# Nanobody design review: TPD1 protein homolog 1A-like

Target, TPD1 protein homolog 1A-like from Mesangiospermae (possibly a single domain): MAAALKFFYAILILGILGKGCCHCDINSIVISQHQTEHVVNGKPEFEVEVKNNCICTQENVRFSCVGFSSIEEVDPSIFRKEGNTCLLNNGEYFYGFTTIQFKYAWDTHFDLKPIDSVIACS

Starting nanobody (VHH): EVQLVESGGGLVQPGGSLRLSCAASGFTVSSYTMAWFRQAPGKEREGVSGIGTSPDKIYYADSVKGRFTISSDNAKNTVYLQMNSLRPEDTAVYYCARSRQIFDGGKVPPGSVYWGKGTLVTVSS

This is the structural model for those sequences.
């Protein structure tokens, strides 16, 4: 048990560090989620952290978010569904090495995967 | 319509205190990273303090640590900056800012913010 847990922890750390030395692209957008302590109108709440793990600014960042819905309002300028994809940060500049956070509430978490961006290296 | 209205600035002697307020409308302050910036005459605008959407994500510039305290009152949709032990070098126009983005450690990038109109703080000996 302890060895397996350390192995998983080490893999997670190496994954984060590996992104910092790689080519800047959509794969530099790192997303994680966790269930919070709160329940909103009978549904579990999840907190999402999105990090641009690259020195370059990215814009027009989109996620695959099939079926995304939330009983807790998500500010549409932070994260909103547009057809079968979701737009982060209203398509505006997502600066390198910054984090954007938001919360949603639904019966279970959604598989939110970054799928597109525009690299704006200066 | 998004608005940030700063108040509470004024003239104070060195060692004195002021409490700045930033009343927000058109959005919920607890949904964003809120920050205070300041700009002294002839200088670039610099970050002073920030408060994130999580209660443990608070930032202070080294020059103000231990003297300034940022807080929020969600019922009033207002962010505060309590400034104690004021020094002449704290003289500046202070701006409230709203941001969706935060660096590790709580600092807010200045290019990603919505700005208030500012309130003048003068610390004069």
């Amino acid at each position: 048990m302890a060895a397996a847990l350390k192995f998983f922890y080490a893999i997670l750390i190496l994954g984060i560090l590996g992104k910092g030395c790689c080519h800047c692209d959509i794969n530099s957008i790192v997303i994680s989620q966790h269930q919070t302590e709160h329940v909103v109108n009978g549904k579990p709440e999840f907190e999402v952290e999105v990090k641009n793990n690259c020195i370059c600014t990215q814009e027009n960042v989109r996620f695959s978010c099939v079926g995304f819905s939330s009983i807790e309002e998500v500010d549409p300028s932070i994260f909103r569904k547009e057809g079968n994809t979701c737009l982060l940060n209203n398509g505006e500049y997502f600066y390198g090495f910054t984090t954007i956070q938001f919360k949603y509430a639904w019966d279970t978490h959604f598989d939110l995967k970054p799928i597109d961006s525009v690299i704006a290296c200066s | 319509e998004v608005q940030l209205v700063e108040s509470g600035g004024g003239l104070v002697q060195p060692g004195g205190s002021l409490r700045l307020s930033c009343a927000a409308s058109g959005f919920t302050v607890s949904s964003y990273t809120m920050a205070w910036f300041r700009q002294a005459p002839g200088k670039e605008r610099e970050g002073v303090s920030g408060i994130g959407t999580s209660p443990d994500k608070i930032y202070y510039a080294d020059s103000v640590k231990g003297r300034f305290t940022i807080s929020s009152d969600n019922a009033k949709n207002t962010v505060y900056l309590q400034m104690n032990s004021l020094r002449p070098e704290d003289t500046a126009v202070y701006y409230c800012a709203r941001s969706r983005q935060i660096f590790d450690g709580g600092k807010v990038p200045p290019g990603s913010v919505y700005w208030g109109k500012g309130t003048l703080v003068t610390v004069s000996s």

The site centres on the target strand from F97 to Q101, with the preceding loop from N89 to G96, the loop residues D75, S77 and I78, and the charged strand residues E47, E49 and K51. The binder meets it mainly through CDR3, with help from CDR1 and CDR2. Numbering is sequential along each chain and follows no antibody scheme.

All structures and binding changes are computational predictions, unconfirmed by measurement. Each design is made from, and compared with, the best one so far, called the template.

## I102->M

Binder I102, in CDR3, makes a backbone-to-backbone hydrogen bond with target T99. Methionine gives a predicted gain and enters the template. The hydrogen bond is unchanged, so the contacts do not explain the improvement.

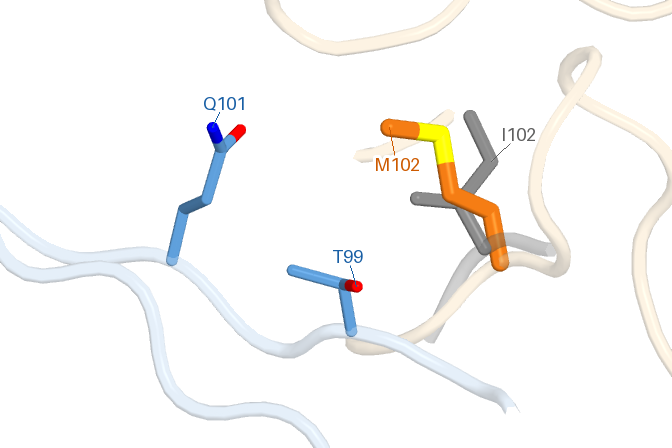
I102->M beside target T99 and Q101, with the old side chain gray, the new one orange and target residues blue. Only one of the repeated predictions is pictured each time, with dashes for its possible hydrogen bonds; the discussion ignores those that don't recur across predictions.

## Q101->S

Binder Q101, in CDR3, hydrogen-bonds to target T98 and the backbone of Y93 and Y95, while resting against F94, Y95, T98 and I100. Serine is predicted to weaken binding greatly. It only grazes the target strand, and is probably too short to reach the loop backbone.

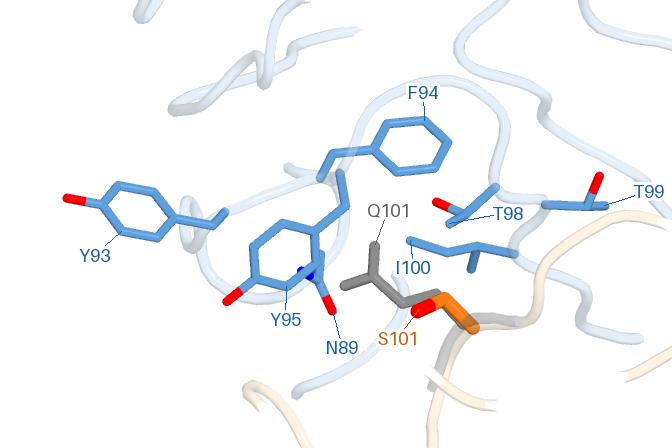
Q101->S with target Y93, F94, Y95, T98 and I100.

## Q101->I

Isoleucine replaces the same glutamine, removing the amide that bonds to the target loop. The predicted loss is large. No reliable pose emerges, which suggests that hydrophobic bulk cannot substitute for those hydrogen bonds.

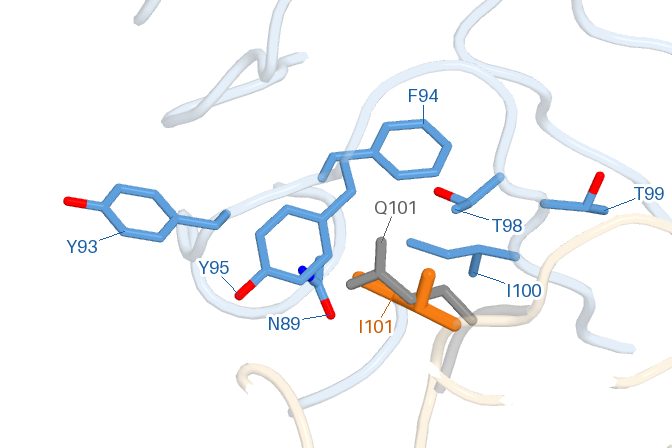
Q101->I with target Y93, F94, Y95, T98 and I100.

## F103->I

Binder F103, in CDR3, lies against target T98. Isoleucine is predicted to destabilize the complex severely. It still touches T98, and CDR2 gains hydrogen bonds, although binder S112 loses target Y95. The contacts do not readily explain so large a drop; a flat ring may cover this surface better.

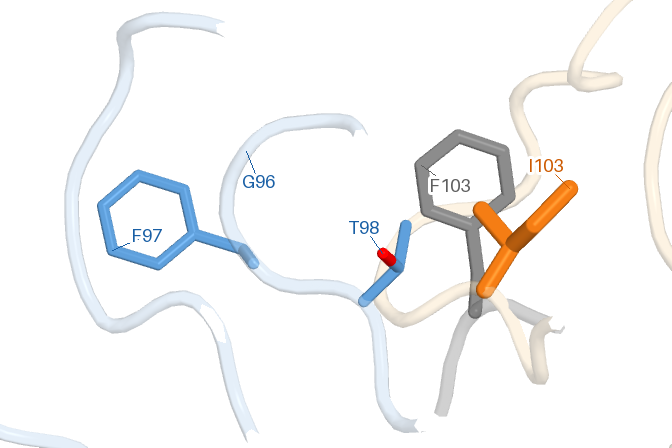
F103->I beside target G96, F97 and T98.

## D104->M

Binder D104, in CDR3, forms a salt bridge with target K51. Methionine brings a predicted loss. It packs against target K51 and F97 and adds a backbone hydrogen bond with F97, but these apparently do not repay the missing charge pair and some lost packing nearby.

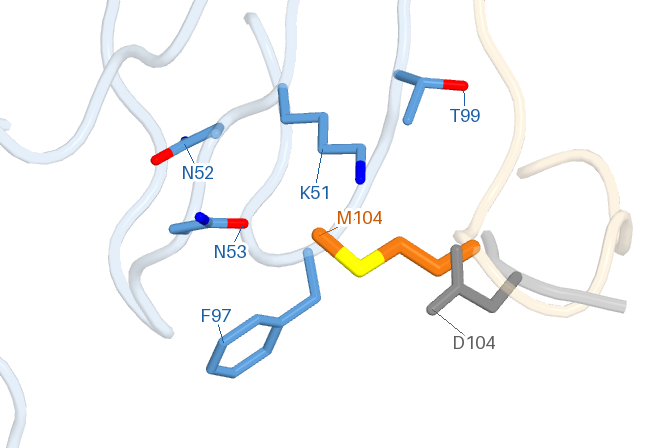
D104->M near target K51, F97 and T99.

## R100->A

Binder R100, in CDR3, touches target I78, hydrogen-bonds to N89 and forms a salt bridge with E92. Alanine is predicted to strengthen binding and joins M102 in the template. It makes little contact itself, but binder F103 now reaches target F97. Perhaps accommodating arginine costs more than its polar contacts return.

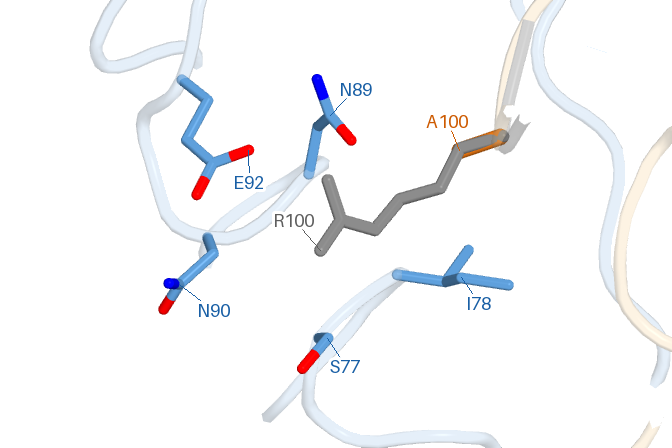
R100->A among target S77, I78, N89 and E92.

## P109->S

Binder P109, later in CDR3, rests on target T98. With serine there is a large predicted loss. The binder cannot be placed with confidence, possibly because the loop needs proline's rigidity to hold its shape.

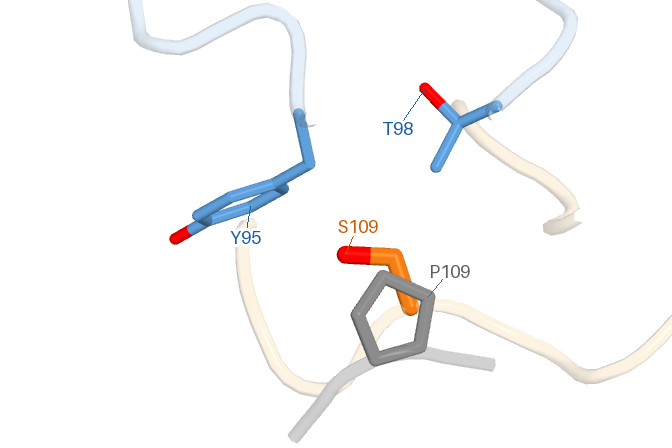
P109->S beside target Y95 and T98.

## T53->P

Binder T53, in CDR2, hydrogen-bonds to target Q101. Proline is predicted to stabilize the complex and is carried forward. It gives up the bond and only brushes that glutamine, so the contacts do not account for the gain. A stiffer CDR2 is one possible cause.

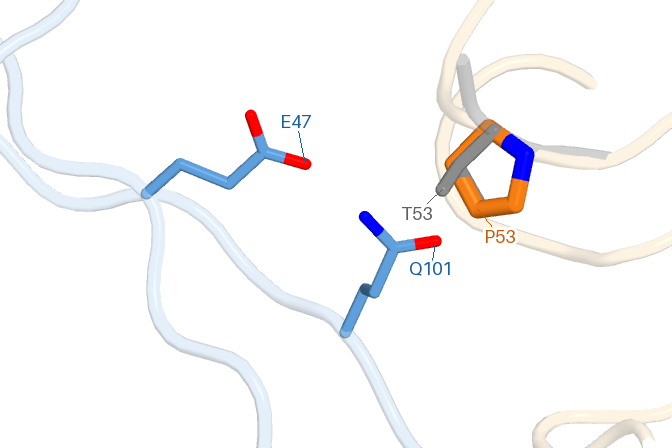
T53->P near target E47 and Q101.

## M102->T

Binder M102 pairs its backbone with target T99. Threonine produces a large predicted loss. The backbone bond survives, but binder P109 loses its packing against target T98. Threonine and the original isoleucine both branch at the beta carbon, so this position may prefer a longer side chain without that branch.

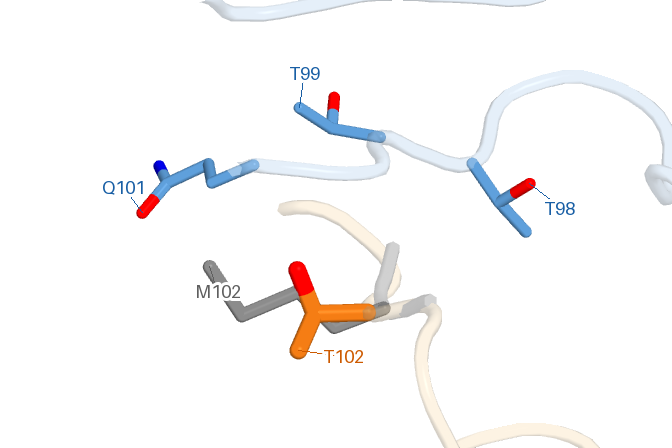
M102->T along target T98, T99 and Q101.

## A100->L

Binder A100 sits lightly against target I78, N89 and the central strand. Leucine is predicted to weaken binding sharply. It adds packing against target I78, N89 and I100, and binder Y32 gains a hydrogen bond to target S77. Those additions leave the loss unexplained, though a branched nonpolar group may fit poorly in this partly polar space.

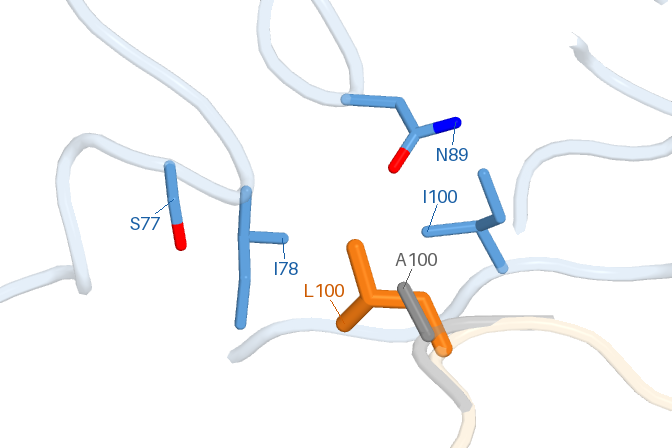
A100->L among target S77, I78, N89 and I100.

## D104->L

Leucine removes the charge that binder D104 offers to target K51. A large predicted loss follows, with no dependable pose. Both hydrophobic replacements fall short of aspartate, which points to the salt bridge as the useful feature.

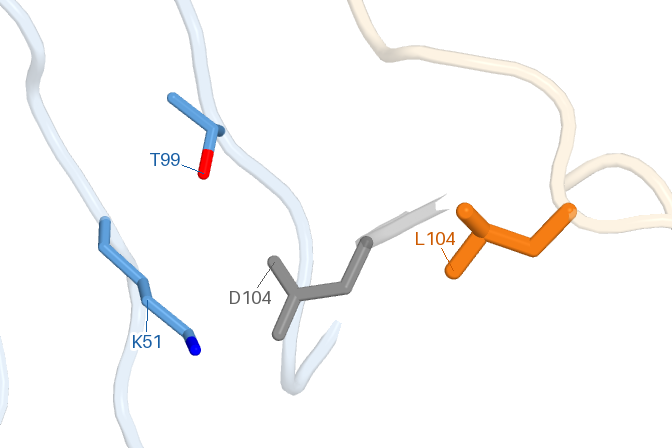
D104->L laid onto the template's pose, near target K51 and T99.

## S31->G, A100->E and F103->N

Binder S31, in CDR1, skims target I78 and Q101. Binder A100 lies near the same residues, and F103 covers target F97 and T98. Together the mutations are predicted to destabilize the complex greatly, and the pose is uncertain. Repulsion from target E92 or removal of the aromatic ring could contribute, but neither is isolated.

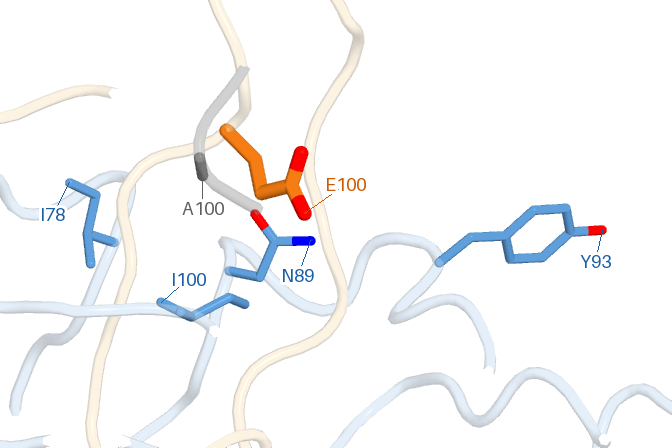
A100->E laid onto the template's pose, near target I78, N89, Y93 and I100.

## P109->F

In this template, binder P109 contacts both target Y95 and T98. Phenylalanine causes a large predicted loss and leaves no trustworthy pose. Since a small polar residue and a large aromatic one fare alike, proline's backbone constraint probably matters.

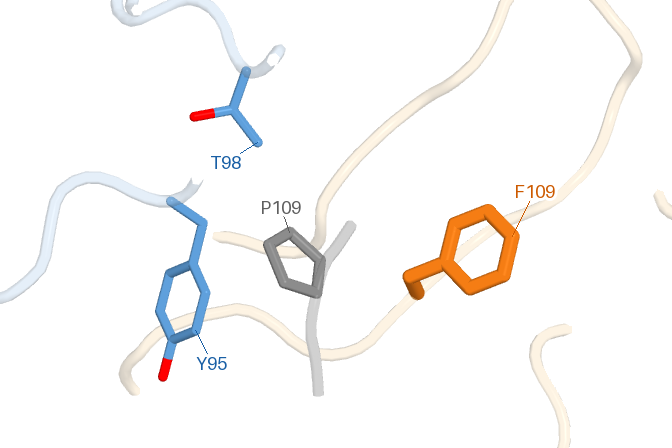
P109->F laid onto the template's pose, beside target Y95 and T98.

## A100->G

Glycine removes the methyl group that binder A100 holds near target I78 and N89. Binding is predicted to weaken greatly. Only faint contacts with the target strand remain. The methyl may fill a useful space, or glycine may make CDR3 too flexible.

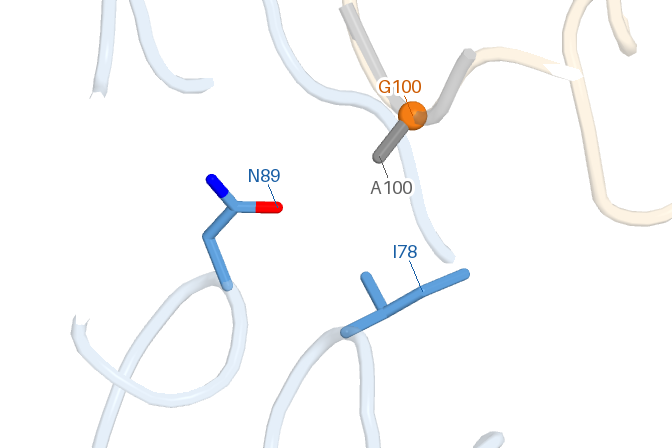
A100->G beside target I78 and N89.

## Q101->I on the P53, A100, M102 template

Binder Q101 still hydrogen-bonds to target T98 and the backbone of Y93 and Y95. Isoleucine again gives a large predicted loss without a reliable pose. The need for glutamine's polar tip seems to persist in the altered template.

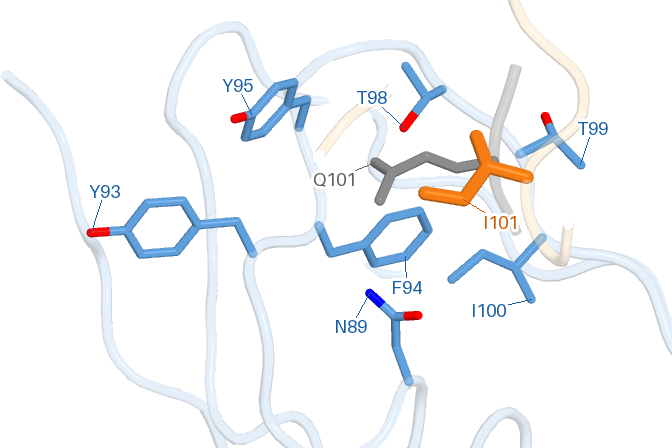
Q101->I among target Y93, F94, Y95, T98 and I100.

## S31->T, F103->M and G111->A

Binder S31 lightly meets target I78 and Q101, binder F103 lies on target F97 and T98, and G111 in CDR3 grazes target Y95. The combination is predicted to weaken binding. Binder A111 gains packing against target Y95 as P109 loses it, and binder P53 closes on target Q101. Binder M103 hardly reaches the strand, so the missing ring is a plausible cause, though not a separately tested one.

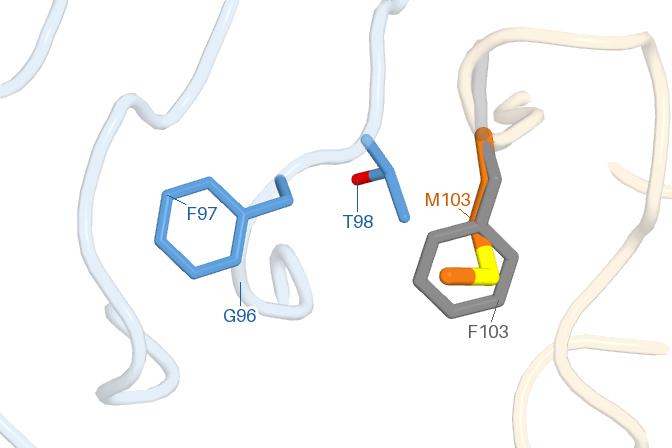
F103->M beside target G96, F97 and T98.

## A100->K, M102->Y and F103->W

Binder A100 has only light contacts around target I78 and N89, M102 pairs with the backbone of target T99, and F103 rests on target F97 and T98. The three mutations give a predicted gain, and this design becomes the template.

Binder K100 touches target I78, hydrogen-bonds to N89 and the S77 backbone, and restores the salt bridge with E92. Binder Y102 keeps the backbone pairing, packs against target T99 and hydrogen-bonds to target Q101. Binder W103 retains the ring packing and adds a hydrogen bond to the backbone of target G96. Elsewhere, binder Y32 bonds to target S77 and binder P53 settles against target Q101. Lysine's slim, charged tip may fit more easily than arginine's broad one, but no single mutation can take the credit.

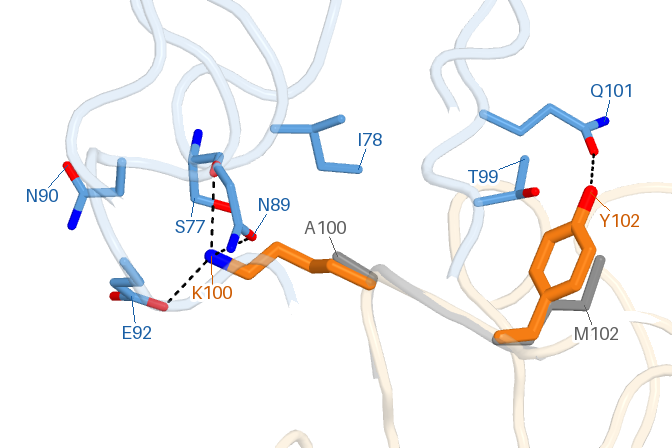
A100->K and M102->Y with target S77, I78, N89, E92, T99 and Q101.

## The resulting design

The best design carries T53->P, R100->K, I102->Y and F103->W. It shows a large predicted gain over the start, and its interface is modelled with confidence.

Final sequence: EVQLVESGGGLVQPGGSLRLSCAASGFTVSSYTMAWFRQAPGKEREGVSGIGPSPDKIYYADSVKGRFTISSDNAKNTVYLQMNSLRPEDTAVYYCARSKQYWDGGKVPPGSVYWGKGTLVTVSS

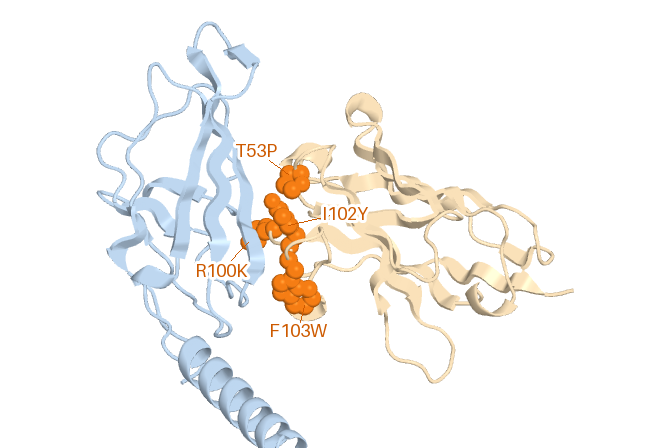
The whole final complex, with the target pale blue, the binder pale orange and side chains that differ from the start as orange spheres.

## What this target wants from a binder

The predictions favor a CDR3 that pairs its backbone with target T99 and keeps three original residues. Binder Q101 reaches the backbone of the target's Y93 to Y95 loop, D104 answers the charge of target K51, and P109 rests on target T98 and probably shapes CDR3. Every replacement tried at these positions brings a predicted loss.

Binder position 103 favors an aromatic ring over target F97 and T98. Position 102 does best with methionine or, in combination, tyrosine. At position 100, alanine outperforms arginine, leucine and glycine, while lysine, tested only alongside Y102 and W103, reaches target N89 and E92 in the best design. Outside CDR3, proline is favored over threonine at 53, and the unmutated Y32 contacts target D75, S77 and I78.

The predictions argue against beta-branched residues at binder positions 101 to 103, hydrophobic residues at 104, and glycine or leucine at 100. Added packing alone is a poor guide here, since both L100 and M104 make new contacts and are still predicted to weaken binding.